Scientist: The target is a DsrH family protein from Methanothrix, possibly just one domain of it. What is the site like?

Colleague: It spans helix and strand surfaces with neighbouring loops, and is largely nonpolar with some polar and charged groups. All structures and outcomes here are computed, not measured.

Scientist: The target sequence is: MGPVVFLVDSPPYSYERAFGALNAAAVCLPIGSAVALYADGVYLALADQRGHLAGLLYAYPEIDVFAHEPSMAERGLLSCDLLDRVEMLDDLEFVERIKSFRAMVVM

The starting design, a helical minibinder of 82 residues, is: MESSRERMIKLFRKDRTRAQRIIYFLKIFVEAEENGNEDLLEVLREVISVASKKYKDVFKELYKAFSDVGVDEFLDVFEELQ

Predicted structure:
């Protein structure tokens, strides 16, 4: 349980909503935080992607990241090479994980 | 006497990672204030009270600069310095 989860639900292309989420989550880390990947945000979970966003999570190894598995499936990403550190959650697990935080910020 | 912009530039040069983290957090705080989201603000203020111990000097200087000119202006300057 932490105070804040940062939801990334848009593609990383438009600047760095994921980058901002990870930076803000780092400030919140002493009392608990996470980044949740939903809809187009789930592309952040791909391993071995070119560009700064593909390596973005390596710069923040201390931040918990979880992804909405149905969003991954809808985009055909479950057969791709995915980052092991990203926890994959089904619908119920995803909602319950988000509810365990006091607040959710949509990036 | 230093301007808020000059202070921000010095903070980024001294400790880019911590300054960057605090600026993105403050942007969220500002948006919550602008939207009147008091439930979120309550949580964010609790984060500040704990985080200020770890980010003491950088947080204080950025908060002063934010009070003067706003976080978005500093993000624009930061992007120009990259």
């Amino acid at each position: 349980m932490g105070p804040v989860v940062f939801l990334v639900d848009s593609p990383p292309y438009s600047y760095e909503r994921a980058f901002g989420a990870l930076n803000a989550a780092a400030v919140c880390l002493p009392i608990g935080s996470a980044v949740a990947l939903y809809a187009d945000g789930v592309y952040l979970a791909l391993a071995d992607q070119r560009g700064h966003l593909a390596g973005l999570l390596y710069a923040y190894p201390e931040i918990d990241v979880f992804a909405h598995e149905p969003s991954m499936a809808e985009r055909g990403l479950l057969s791709c090479d995915l980052l092991d550190r990203v926890e994959m959650l089904d619908d119920l697990e995803f909602v319950e994980r988000i509810k365990s935080f006091r607040a959710m910020v949509v990036m | 006497m230093e301007s808020s912009r000059e202070r921000m530039i010095k903070l980024f040069r001294k400790d880019r990672t911590r300054a960057q983290r605090i600026i993105y957090f403050l942007k969220i705080f500002v948006e919550a204030e602008e939207n009147g989201n008091e439930d979120l603000l309550e949580v964010l203020r609790e984060v500040i009270s704990v985080a200020s111990k770890k980010y003491k000097d950088v947080f204080k200087e950025l908060y002063k600069a934010f009070s003067d000119v706003g976080v978005d202006e500093f993000l624009d300057v930061f992007e120009e310095l990259q």

Each step makes substitutions in the baseline, the best binder so far, and is compared with it. We begin with R21→E and E46→I. The binder's R21 rests on target N23 and A26 and forms a salt bridge with E62, while its E46 pairs with target R102. What happens?

Colleague: The pair is predicted to be very harmful, leaving no reliable binding pose. Both salt bridges lose their binder partner, and E21 might repel target E62, but either substitution could be responsible.

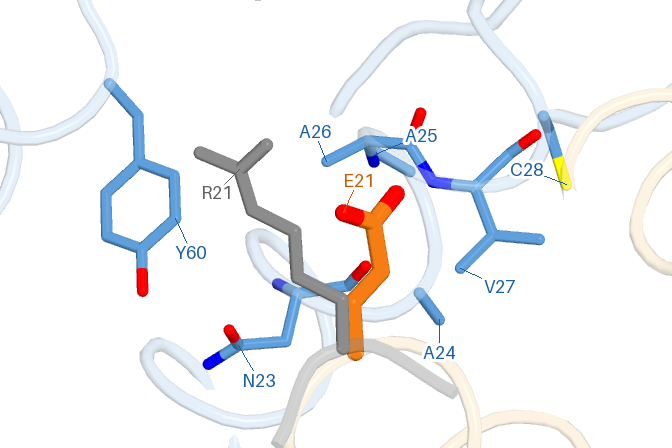
R21→E overlaid on the earlier pose near target N23, A26 and Y60, with the old side chain gray, the new one orange and target residues blue. Here and below, any dashes link polar atoms that lie close in one sampled model; the text goes by what most predictions agree on, which may be fewer bonds.

Scientist: What about L40→H, E46→Q and V47→E? In helix 3, L40 touches target V105, E46 pairs with R102, and V47 sits against V27, C28 and I31.

Colleague: That ranks far worse, with no convincing placement. Polar groups on nonpolar patches probably pay for shedding water, and glutamine lacks the charge for a salt bridge.

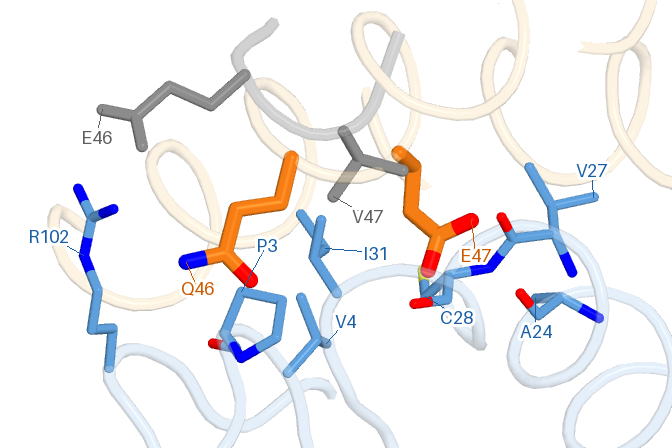
V47→E and E46→Q overlaid on the earlier pose near target V27, C28, I31 and R102.

Scientist: And Y55→T, in helix 4? The tyrosine only grazes target A26 and V27.

Colleague: It is a predicted gain, so T55 enters the baseline. Threonine makes no lasting target contact, and binder R21 loses its bridge to target E62. The contacts don't explain the improvement, though that bridge seems dispensable.

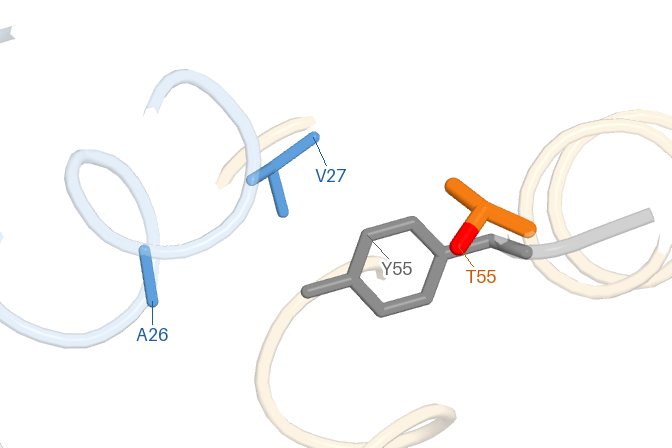
Y55→T beside target A26 and V27.

Scientist: Next come R21→W and V43→R. R21 lies against target N23 and A26, and V43 against target P3, R102 and A103.

Colleague: This variant is expected to be a much weaker binder, and its pose is uncertain. Tryptophan may fit poorly where a flexible arginine lay, and R43 would bring positive charge beside target R102.

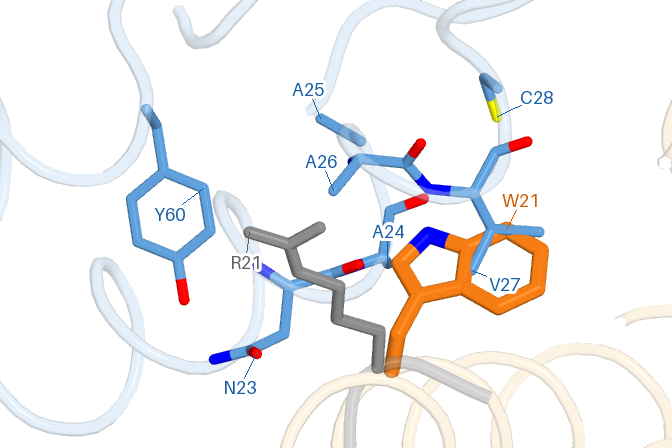
R21→W overlaid on the earlier pose near target N23, A26 and Y60.

Scientist: How do I22→G, F25→I and E42→M fare? I22 brushes target V27, F25 covers V27 and C28, and E42 skims R102.

Colleague: They bring a large predicted loss, without a trustworthy pose. Glycine could loosen helix 2, and isoleucine lacks the ring's broad face, but the effects can't be separated.

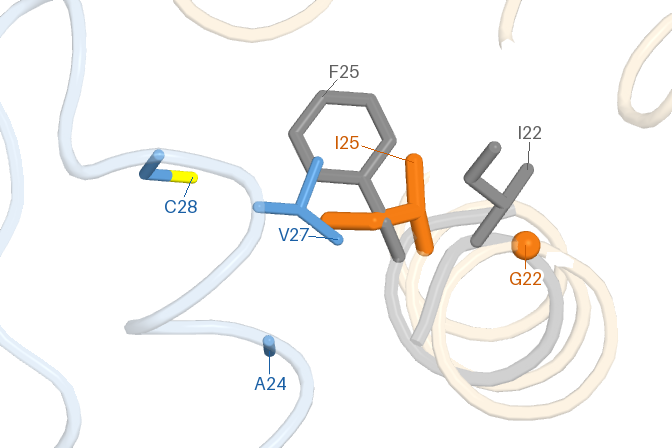
F25→I and I22→G near target A24, V27 and C28.

Scientist: Suppose only E42→D is made, at that marginal contact with target R102?

Colleague: It is predicted to be harmless but no better, so the baseline stands. The shorter aspartate has no steady target contact, suggesting that this touch matters little.

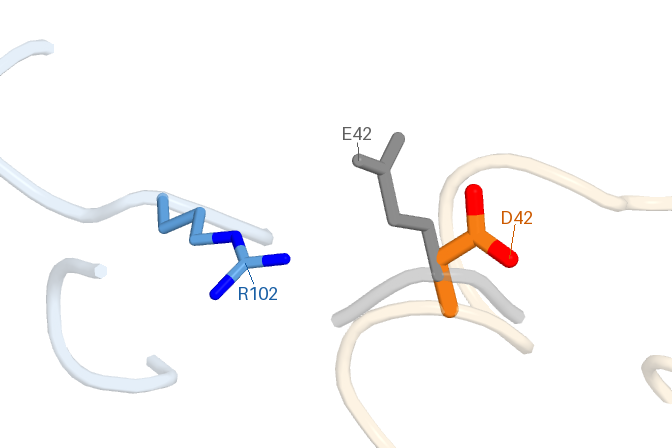
E42→D near target R102.

Scientist: Then I22→V, Y24→W and A51→S? I22 just reaches target V27, Y24 lies on F19, G20 and N23, and A51, in a loop, has no regular target partner.

Colleague: The set ranks about the same and isn't kept. W24 touches target G20 and N23 but not F19, while V22 and S51 only graze V27. Small effects might be cancelling.

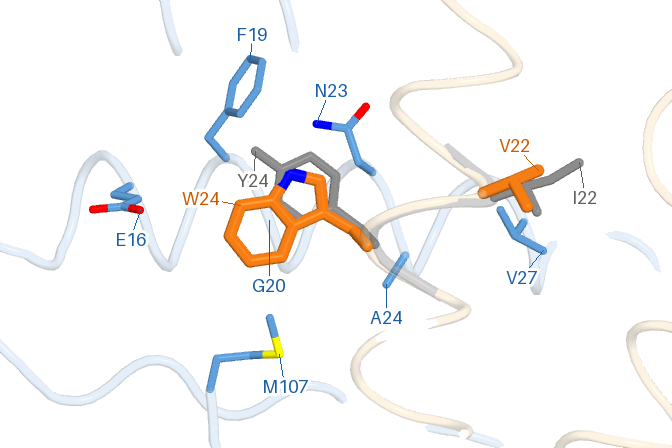
Y24→W and I22→V near target F19, G20, N23 and V27.

Scientist: Consider Q20→I, Y24→W and I28→V, all in helix 2. Q20 touches target F19 and hydrogen-bonds to N23, Y24 covers F19, G20 and N23, and I28 meets F6, V105 and M107.

Colleague: This is expected to be a stronger binder, and all three are carried forward. I20 keeps target F19 but gives up N23, and V28 keeps V105 and M107. W24 now spans target E16, G20, N23 and M107. Its wider reach may help, but tryptophan brought no gain in the previous combination, so it can't take the credit alone.

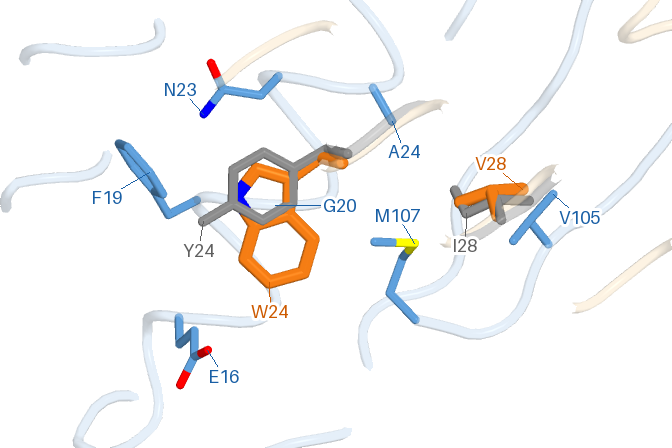
Y24→W and I28→V near target E16, G20, N23, V105 and M107.

Scientist: What of R21→M with V43→F? R21 now touches target N23 and Y60, and V43 touches R102 and A103.

Colleague: They rank much worse, with no dependable pose. Methionine is long but lacks arginine's hydrogen-bond donors, and phenylalanine may crowd the space valine fills.

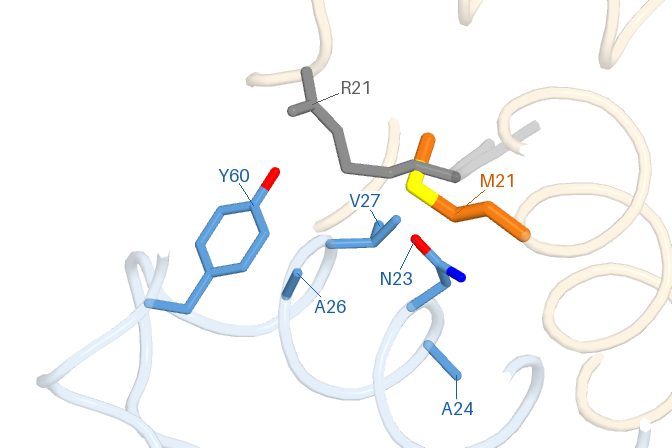
R21→M near target N23, A26 and Y60.

Scientist: And V77→I, in helix 5, where valine has no steady contact with the target?

Colleague: It is predicted to be helpful and joins the baseline. Isoleucine makes no steady contact either, but binder W24 picks up target F19. The extra carbon may adjust the binder's own packing.

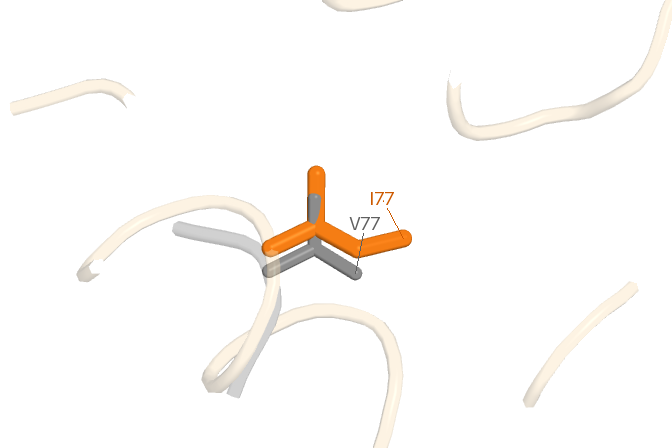
V77→I, with no target residue close enough to draw.

Scientist: Now take T17→K, R21→Y and V43→E. T17 brushes target Y60, R21 lies along N23, A26 and Y60 and hydrogen-bonds to Y60, and V43 meets P3, R102 and A103.

Colleague: The predicted loss is large, and no clear pose emerges. Tyrosine may not reproduce arginine's bonding geometry, and glutamate may be partly buried despite target R102 nearby. These substitutions aren't isolated, so the cause stays open.

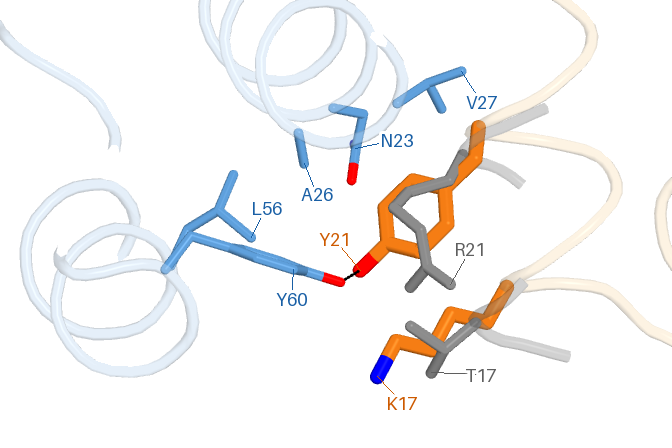
R21→Y and T17→K near target N23, A26 and Y60.

Scientist: How about K27→A and L40→F? K27 lightly touches target E16, and L40 rests on V105.

Colleague: Together they are predicted to be very harmful. A27 has no steady contact, while F40 reaches target A103 as well as V105. Binder V43 loses target A103, and binder R21 stops packing against Y60. The ring may shift the interface, though losing lysine's charge near target E16 could also matter.

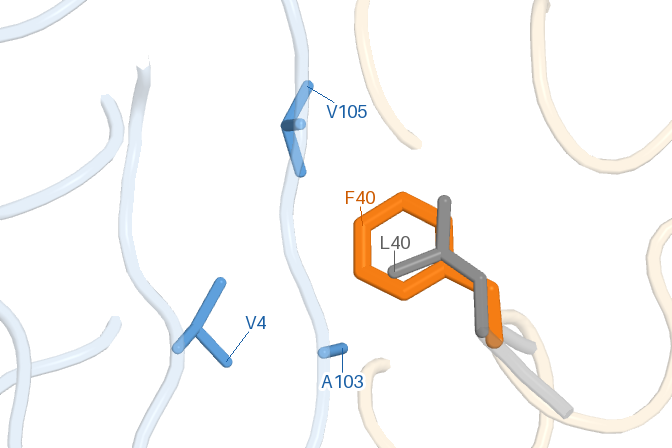
L40→F beside target V4, A103 and V105.

Scientist: What do T17→G and V47→A do? T17 skims target Y60, and V47 contacts V27, C28 and I31.

Colleague: The design ranks better and becomes the baseline. G17 has no steady contact, A47 keeps target C28 and I31, and binder V50 gains target P30. A smaller nonpolar residue may let helix 3 settle closer, but G17 could contribute too.

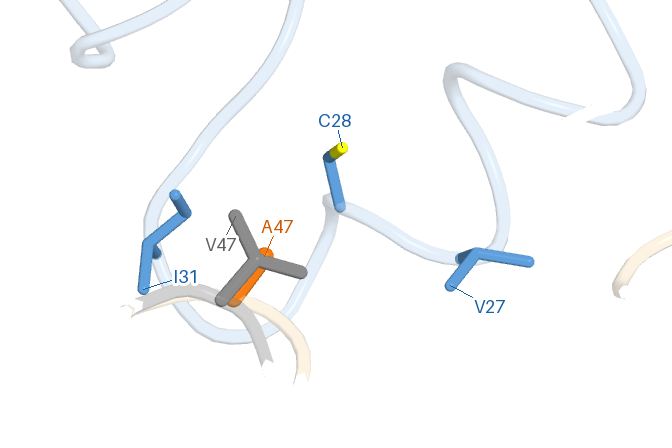
V47→A beside target V27, C28 and I31.

Scientist: And V43→Q with Q82→V? V43 sits against target P3, R102 and A103, while Q82, at the chain's end, grazes F19.

Colleague: We expect a weaker binder. Q43 touches target P3, V4 and R102, and V82 has no steady partner. Binder E46 gains target I31 but loses its bridge to R102, perhaps because glutamine disturbs that pairing.

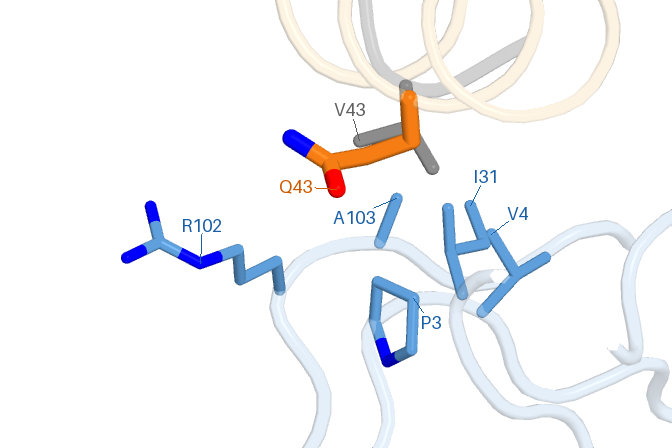
V43→Q near target P3, V4, R102 and A103.

Scientist: What does F25→A do by itself? The ring covers target V27 and C28.

Colleague: It is a predicted loss. Alanine keeps target V27 but not C28, and binder E46 again picks up target I31. The ring probably buries nonpolar surface that a methyl group cannot.

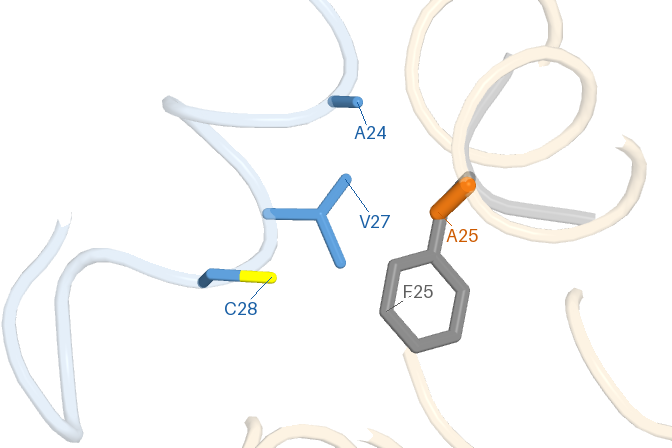
F25→A beside target A24, V27 and C28.

Scientist: And F25→Y, against the same target V27 and C28?

Colleague: No real change is predicted, so F25 stays. Tyrosine keeps both contacts, suggesting that the ring does the work and the hydroxyl is tolerated.

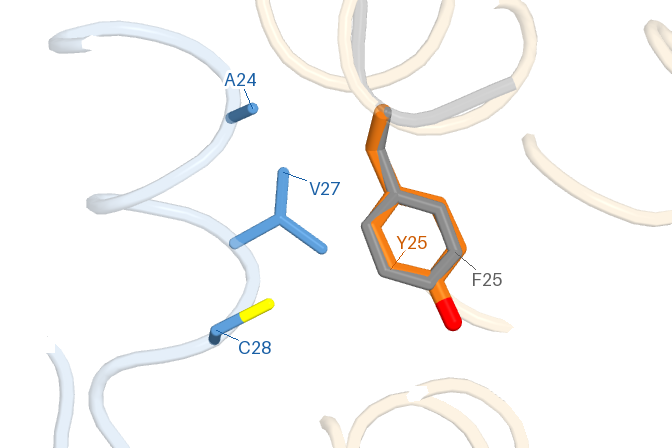
F25→Y beside target A24, V27 and C28.

Scientist: Which design is best overall?

Colleague: The one carrying T17→G, Q20→I, Y24→W, I28→V, V47→A, Y55→T and V77→I. It ranks far better than the start, with a confidently predicted interface. Its sequence is: MESSRERMIKLFRKDRGRAIRIIWFLKVFVEAEENGNEDLLEVLREAISVASKKTKDVFKELYKAFSDVGVDEFLDIFEELQ

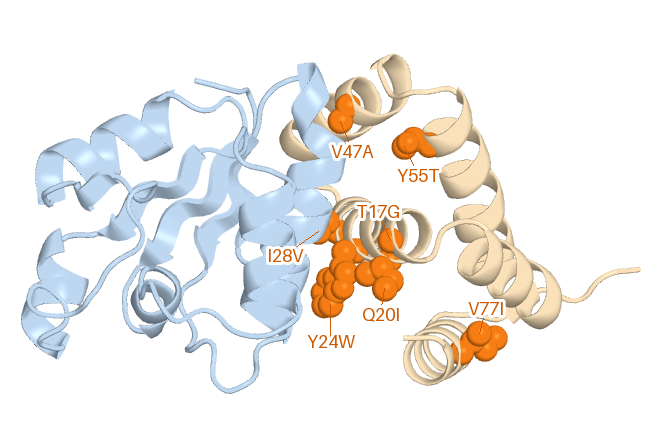
The final complex, with the target pale blue, the binder pale orange and side chains that differ from the start as orange spheres.

Scientist: So what does this target want from a binder?

Colleague: The predictions favor a mostly nonpolar face on helices 2 and 3. On helix 2, that means an aromatic ring at 25 over target V27 and C28, and a broad ring such as W24 across target E16, F19, G20, N23 and M107. Aliphatic residues flank them: I20 on target F19, and V28 on target F6, V105 and M107.

On helix 3, they favor modest nonpolar side chains: L40 on target V105, V43 by target P3, R102 and A103, A47 on target C28 and I31, and V50 on target P30. The polar links to keep are binder R21's hydrogen bond to target Y60 and binder E46's salt bridge with target R102.

They argue against alanine at binder position 25, bulky or polar residues at 40 and 43, charge at 47, and replacing R21 or E46. Only the first of those warnings rests on a lone substitution; the others are inferred from combinations.